Engineer: The target is a DUF2188 domain-containing protein from a Candidatus Competibacteraceae bacterium.

Target sequence: MKTFEQQYPNLTAWIRMYDGWIAIGRDEMSHSLVRVLSPGGLVWESRKTYKSIDDALADADRAVAAEVATY

Starting nanobody, numbered sequentially along the chain: QVQLVETGGGLVQAGGSLRLSCVASGGTSNIFTVGWFRQAPGKERDFVAGIDWRNGGTYYQDSVKGRFTISRDNAKNTVYLQMNSLKPEDTAVYYCKANYRSDDDPSAVPIVWGRGTLVTVSS

This is the structural model for those sequences.
Amino acid sequence: MKTFEQQYPNLTAWIRMYDGWIAIGRDEMSHSLVRVLSPGGLVWESRKTYKSIDDALADADRAVAAEVATY
Amino acid sequence: QVQLVETGGGLVQAGGSLRLSCVASGGTSNIFTVGWFRQAPGKERDFVAGIDWRNGGTYYQDSVKGRFTISRDNAKNTVYLQMNSLKPEDTAVYYCKANYRSDDDPSAVPIVWGRGTLVTVSS
């Protein structure tokens, strides 16, 4: 059994270390399945069709890794 | 591809003001967010202020709230950082960053940084 933290370590760091958060599911302003956000605004949003939410979270995890690597 | 160029850095006395500019070009309709970061020697780049391209919402690091103002001029594709009441601890290289979407690759994570502009605040 894997925890969220084990499966998505970069999303975990995003939330715990970078004051970030993740939105899952559509909202009033967006139809993307997953969005990665910071206090400064949207960092990344999913644009693919996914067979599972886990696949979308994996892409979000990769997107955070790319973002933080540039800091 | 989006490109960013910062201007406006320099030497200023504590209590003074500077205005930084970040001019965006290339694919600017794809921008999600533009932010200002700063990097003191030996540290990572730290968030200063950001502006959400979709709704115009602005955000600030706690240490700069009330002193710094981020704004944009859509006609010039320019983001400004007005820095007032500057303190020596504001001394850093200031970078503009954009997060945007690629029209060509929906899995891409395009991130662009400017070259940076040095702000030195003397006592």
């Amino acid at each position: 059994m894997k925890t969220f933290e084990q499966q998505y370590p970069n999303l975990t760091a995003w939330i715990r270390m970078y004051d970030g958060w993740i939105a899952i599911g559509r909202d009033e302003m967006s139809h993307s399945l997953v969005r990665v956000l910071s206090p400064g605004g949207l960092v990344w949003e999913s644009r693919k069709t996914y067979k599972s939410i886990d696949d979308a979270l994996a892409d979000a995890d990769r997107a955070v890794a790319a973002e933080v690597a540039t800091y | 591809q989006v490109q960013l160029v910062e201007t406006g850095g320099g030497l200023v006395q504590a209590g003074g003001s500077l205005r930084l500019s970040c001019v965006a070009s290339g694919g600017t309709s794809n921008i999600f967010t533009v932010g200002w970061f700063r990097q003191a020697p030996g540290k990572e780049r730290d968030f200063v202020a950001g502006i959400d391209w979709r709704n115009g919402g602005t955000y600030y690091q706690d240490s700069v709230k009330g002193r710094f103002t981020i704004s944009r001029d859509n006609a010039k594709n320019t983001v400004y950082l007005q820095m007032n009441s500057l303190k020596p601890e504001d001394t850093a290289v200031y970078y503009c960053k954009a997060n945007y979407r690629s029209d060509d690759d929906p899995s891409a994570v395009p991130i662009v940084w400017g070259r940076g502009t040095l702000v030195t605040v003397s006592s």

Analyst: All structures and effects on binding discussed here are computed, not measured.

Engineer: The first candidate makes two changes in the binder's CDR3, P106A and S107T. What happens?

Analyst: Predicted binding is about the same, so the starting design remains the baseline. Pro106 rests against the target's Arg47 and Lys48, while alanine reaches only Arg47. Thr107 loses the backbone hydrogen bond that serine makes to the target's Arg62. Those contacts appear dispensable.

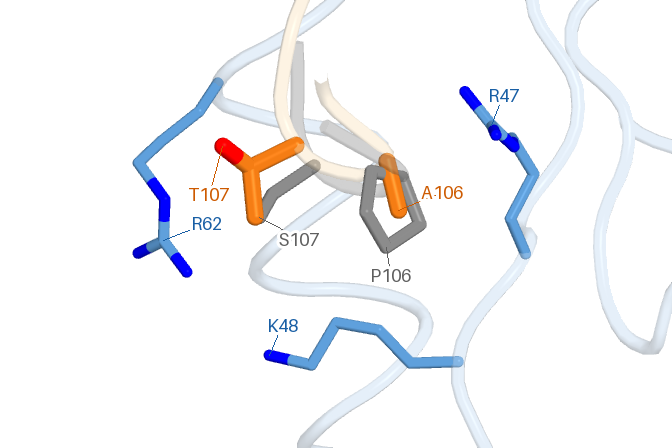
P106A and S107T, with old side chains in gray, new ones in orange, and target residues Arg47, Lys48 and Arg62 in blue. These views use one predicted model apiece and draw its polar contacts as dashes; the discussion ignores those that don't recur across predictions.

Engineer: What about T33P, in CDR1?

Analyst: It is predicted to bind far more weakly. Thr33 sits against the target's Gly41 and hydrogen-bonds to the backbone of Leu42. Proline cannot donate a hydrogen bond and restricts the backbone, either of which could matter, but the candidate has no reliable modelled position to check.

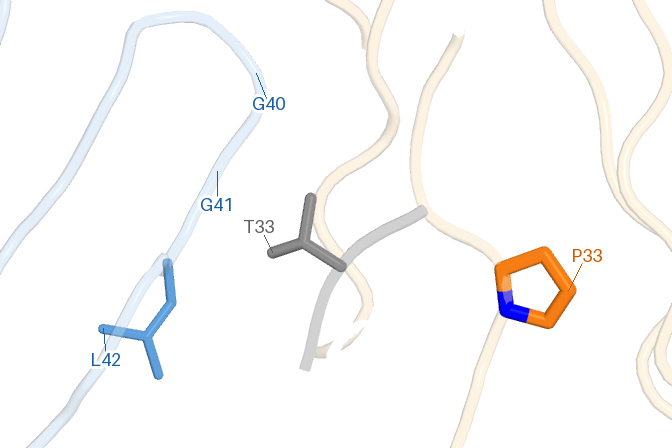
T33P laid onto the baseline's pose, beside target Gly40, Gly41 and Leu42.

Engineer: And N99Y, in CDR3?

Analyst: That change is predicted to destabilize the complex. Asn99 hydrogen-bonds to both the target's Val43 backbone and Glu67, linking a strand and a helix. A bulky ring probably cannot replace that compact amide, though where the tyrosine would sit is uncertain.

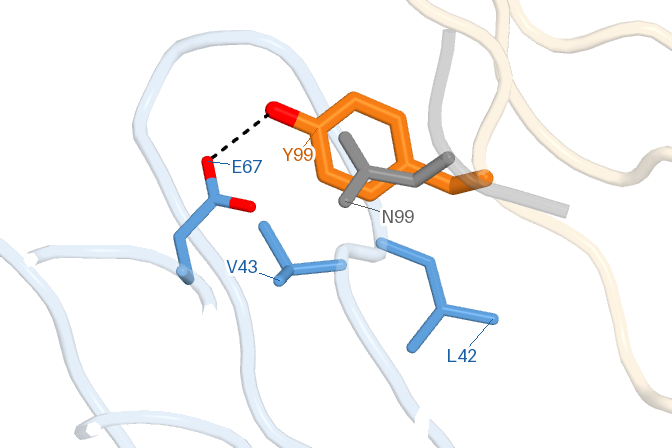
N99Y with target Leu42, Val43 and Glu67.

Engineer: How does N55W in CDR2 fare?

Analyst: It is predicted to bind more weakly. Asn55 only grazes the target's Met29, and the candidate cannot be placed with confidence, so the contacts do not explain the loss.

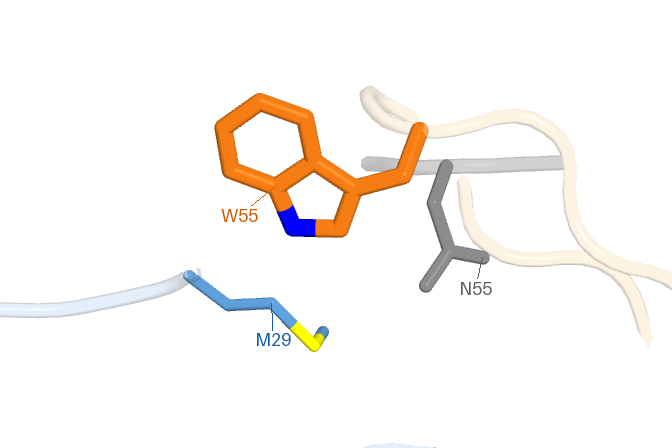
N55W near target Met29.

Engineer: Suppose T33L and N55I come together.

Analyst: The pair is predicted to destabilize the complex greatly. Leucine lacks the hydroxyl that Thr33 offers near the target's Leu42 backbone, while isoleucine replaces a residue with little contact. Lost polarity at 33 is a plausible cause, but the changes are not separated and the modelled arrangement is unreliable.

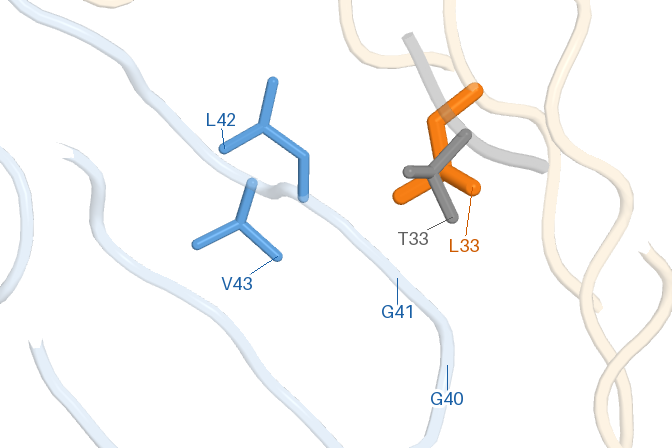
T33L with target Gly40, Gly41, Leu42 and Val43.

Engineer: What do W53I in CDR2 and R101P in CDR3 do?

Analyst: This candidate is predicted to bind more weakly. Trp53 has no consistent target contact, whereas Arg101 forms a salt bridge with the target's Glu45 and lies against Arg47 despite their like charges. Proline cannot make that bridge, and either change might reshape its loop. Without a dependable structure, the cause stays open.

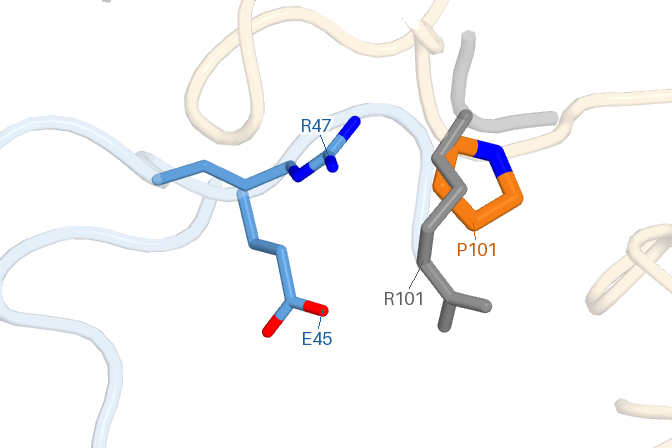
R101P overlaid on the baseline's pose, with target Glu45 and Arg47.

Engineer: Back in CDR1, what about F32T?

Analyst: The nanobody is predicted to bind much more weakly. Phe32 lies against the target's Leu42 and Glu45. Small, polar threonine presumably cannot cover the same surface, although its own contacts are unresolved.

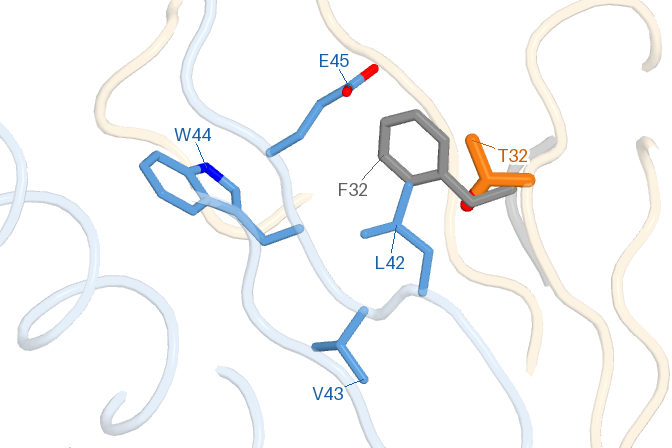
F32T laid onto the baseline's pose, with target Leu42, Val43, Trp44 and Glu45.

Engineer: And F32V?

Analyst: Valine is also predicted to destabilize the complex, though less severely, and the baseline is still the starting design. Again the placement is uncertain. Valine resembles threonine in shape but is nonpolar, which suggests that the patch around the target's Leu42 favors both hydrophobicity and the reach of a ring.

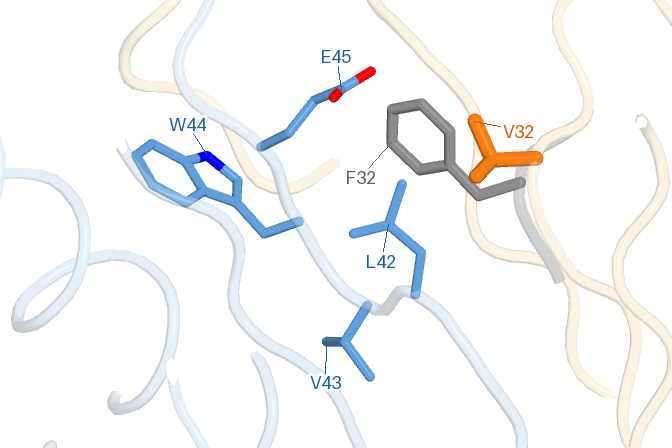
F32V beside target Leu42, Val43, Trp44 and Glu45.

Engineer: What does S102E do in CDR3?

Analyst: It leaves predicted binding essentially unchanged and is not kept. Residue 102 hydrogen-bonds to the target's Arg47 through its backbone, which glutamate does too. The binder's Asp103 adds a backbone bond to Arg47, but the new negative charge forms no salt bridge.

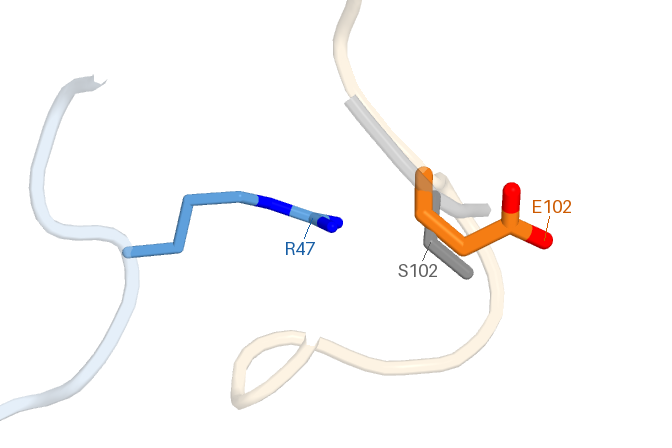
S102E with target Arg47.

Engineer: Next is T33N, together with P110L in CDR3.

Analyst: This candidate is predicted to bind more tightly and becomes the baseline. Asn33 hydrogen-bonds to the target's Gly40 backbone, replacing threonine's contacts with Gly41 and Leu42. Residue 110 has no lasting target contact before or after.

Elsewhere, the binder's Phe32 trades target Glu45 for Val43, its Tyr59 reaches target Gly41, and its Ser107 gains a backbone bond to target Trp44. Framework residues Phe37 and Arg45 lose contact with the target's Tyr71. A small polar residue at 33 plausibly suits the exposed backbone of a glycine-rich loop, but neither change can be credited alone.

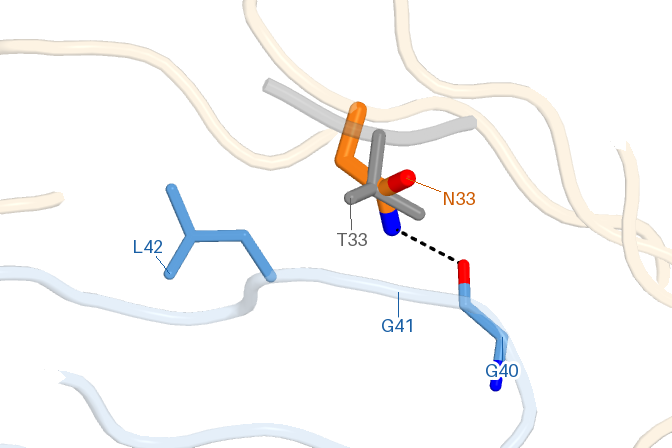
T33N with target Gly40, Gly41 and Leu42.

Engineer: On that baseline, what does P106D do?

Analyst: It is predicted to stabilize the complex and is carried forward. Pro106 by now only brushes the target's Arg47, whereas aspartate forms a salt bridge with it. Charge pairing is the likely gain, consistent with the lack of benefit in the candidate carrying alanine here.

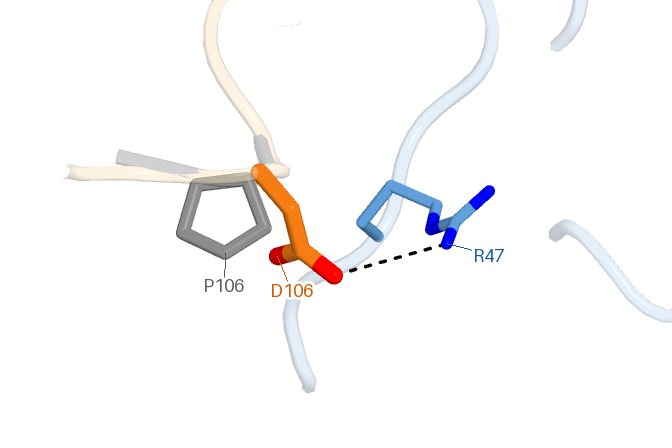
P106D beside target Arg47.

Engineer: And next door, S107N?

Analyst: The result is predicted to bind more tightly, making it the new baseline. Asn107 retains serine's backbone bond to the target's Trp44 and its contact with Lys48. It adds hydrogen bonds to the target's Tyr50, Asp59 and Arg47 backbone, while the binder's Asp106 settles against Arg47. The longer side chain, able to both donate and accept hydrogen bonds, seems to engage more of this site.

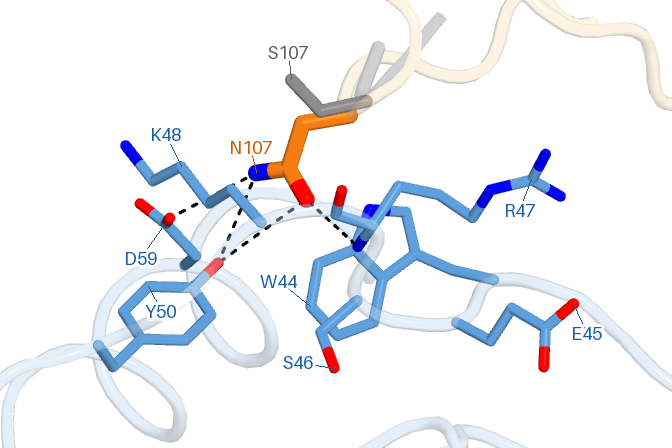
S107N among target Trp44, Arg47, Lys48, Tyr50 and Asp59.

Engineer: How about Y59I in CDR2 with R101Y?

Analyst: Together they are predicted to destabilize the complex, so both are dropped. Tyr59 covers the target's Pro39, Gly40 and Gly41, which isoleucine hardly reaches. Tyr101 hydrogen-bonds to the target's Glu45 and stays against Arg47, but the binder's Asp106 exchanges its salt bridge and packing with Arg47 for a backbone bond. Losing the flat ring over the glycines may be the main cost, though it is not isolated.

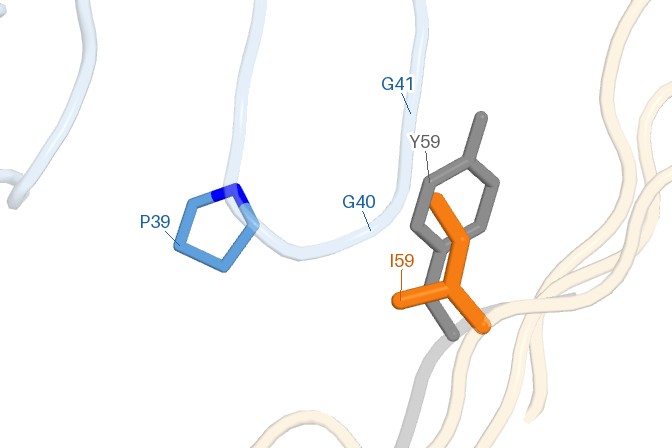
Y59I with target Pro39, Gly40 and Gly41.

Engineer: What if D106E is paired with the reversion N107S?

Analyst: That candidate is predicted to bind more weakly, and the baseline stands. Glu106 preserves the salt bridge to the target's Arg47 but not the packing. Ser107 still touches the target's Lys48 but has none of asparagine's hydrogen bonds. Farther away, binder Ile111 leaves target Ala66, and binder Trp113 gains a bond to the target's Thr70 backbone. Given the result for S107N, the reversion probably contributes.

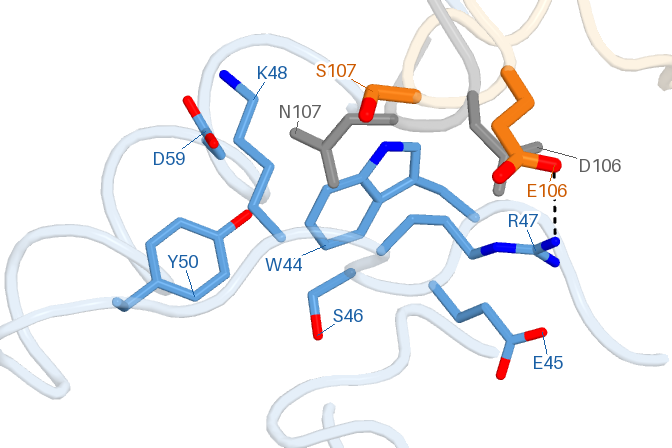
N107S and D106E with target Trp44, Arg47, Lys48, Tyr50 and Asp59.

Engineer: What comes of I51S in CDR2 with R101W?

Analyst: They are predicted to stabilize the complex, and both enter the baseline. Trp101 spreads across the target's Trp44, Glu45 and Arg47, and removes a positive charge from beside Arg47. Residue 51 only skims the target's Gly40 in either form. The binder's Asn33 and Asp52 gain hydrogen bonds to the target's Leu42 backbone, and binder Arg54 now leans on that leucine.

These gains apparently outweigh Asp106 losing its salt bridge and packing with target Arg47. Tryptophan has the more visible role, but Ser51 could help by letting CDR2 shift.

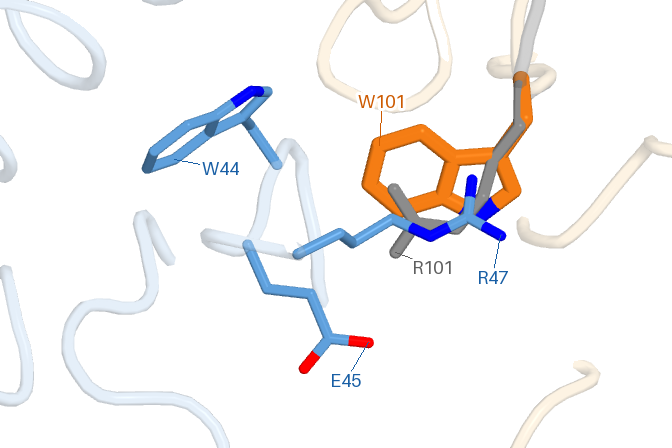
R101W with target Trp44, Glu45 and Arg47.

Engineer: How does N107Q compare?

Analyst: It is predicted to bind about as tightly, so asparagine stays. Gln107 gives up the hydrogen bonds to the target's Tyr50, Asp59 and Arg47, but keeps the one to Trp44, rests against Arg47 and Lys48, and bonds to the Lys48 backbone. The new contacts seem to compensate.

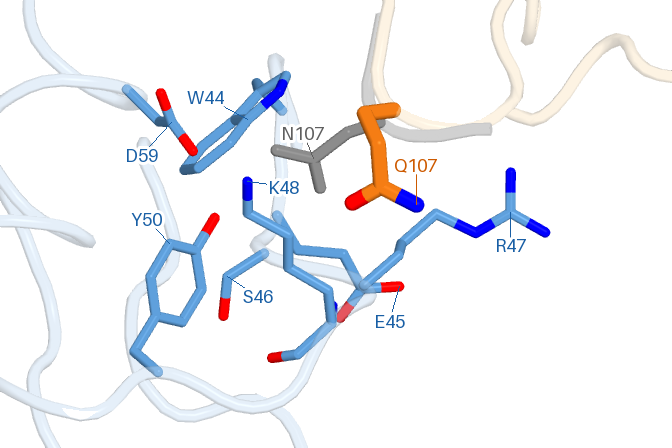
N107Q among target Trp44, Arg47, Lys48, Tyr50 and Asp59.

Engineer: And N107Y with I111V, both in CDR3?

Analyst: Predicted stability is much the same, and neither is adopted. Tyr107 keeps the backbone bond to the target's Trp44 and lies along Arg47 and Lys48, without asparagine's other hydrogen bonds. Val111 still meets the target's Glu67 and Thr70 but misses Ala66. This suggests that added packing at 107 can substitute for the polar network.

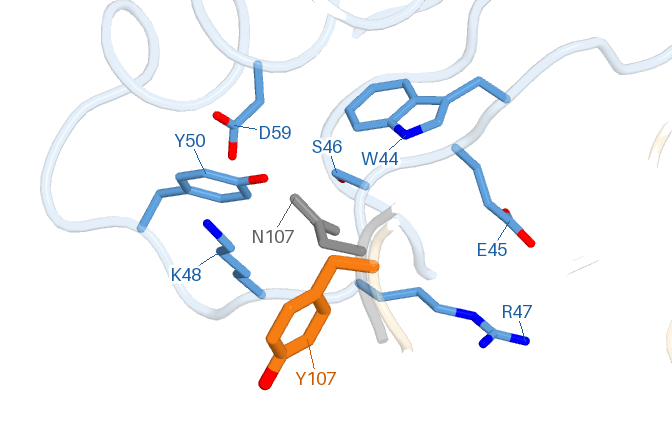
N107Y with target Trp44, Arg47, Lys48, Tyr50 and Asp59.

Engineer: What about D52A and Y59F, in CDR2?

Analyst: The candidate is predicted to bind far more weakly and is set aside. Ala52 loses aspartate's hydrogen bond to the target's Leu42 backbone. Phe59 still covers the target's Gly40 and Gly41, but not Pro39. The binder's Asn33 and Arg54 also lose their contacts with Leu42, and its Trp101 parts from target Trp44. Asp52 may organize this region, though the missing tyrosine hydroxyl could matter too.

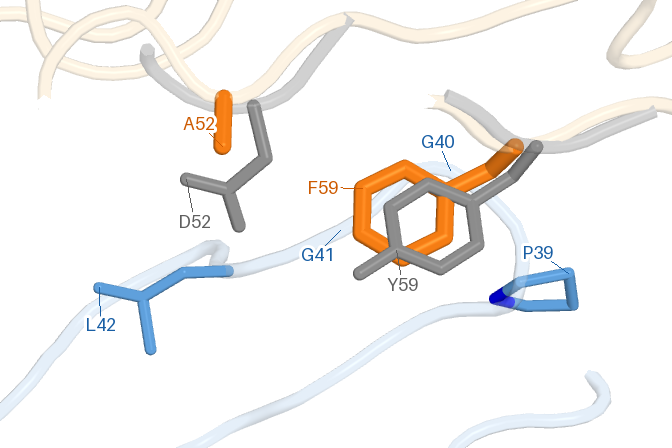
Y59F and D52A with target Pro39, Gly40, Gly41 and Leu42.

Engineer: Which design comes out best overall?

Analyst: The baseline carrying T33N, I51S, R101W, P106D, S107N and P110L. It is predicted to bind far more tightly than the starting nanobody, with a confidently modelled interface.

Its sequence is: QVQLVETGGGLVQAGGSLRLSCVASGGTSNIFNVGWFRQAPGKERDFVAGSDWRNGGTYYQDSVKGRFTISRDNAKNTVYLQMNSLKPEDTAVYYCKANYWSDDDDNAVLIVWGRGTLVTVSS

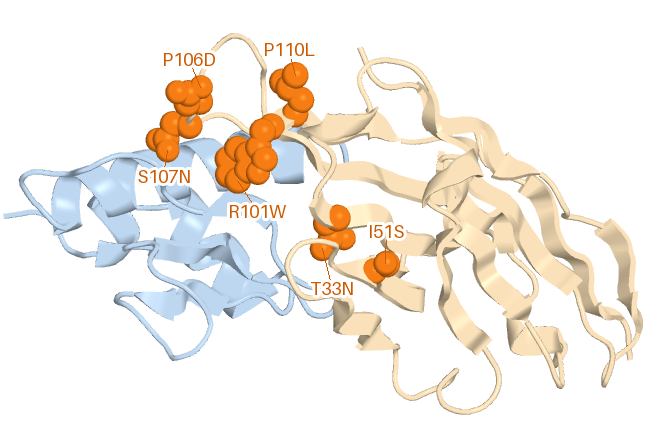
The whole final complex, with the target in pale blue, the binder in pale orange, and side chains that differ from the start as orange spheres.

Engineer: So what does this target want from a binder?

Analyst: Along the target's Pro39 to Val43, the predictions favor aromatic cover and compact polar partners for the backbone. The binder's Phe32 and Tyr59 supply the rings, and Asn33, Asp52 and Asn99 the hydrogen bonds.

Around the target's Trp44 to Lys48, they favor a binder with tryptophan at 101 and something larger than serine at 107, where asparagine, glutamine and apparently tyrosine serve similarly. Aspartate at 106 helps when introduced, although only a backbone bond to target Arg47 remains in the final design.

On the target's helix, binder Lys97 pairs with Glu67, while binder Ile111 and Trp113 meet the surface around target Thr70 and Tyr71. Their importance is largely untested.

The predictions argue against shrinking the binder's Phe32, putting proline at 33, or placing bulky rings at 55 or 99. From paired changes, and so with less certainty, they also disfavor leucine at 33, proline at 101, and replacing Asp52 or Tyr59.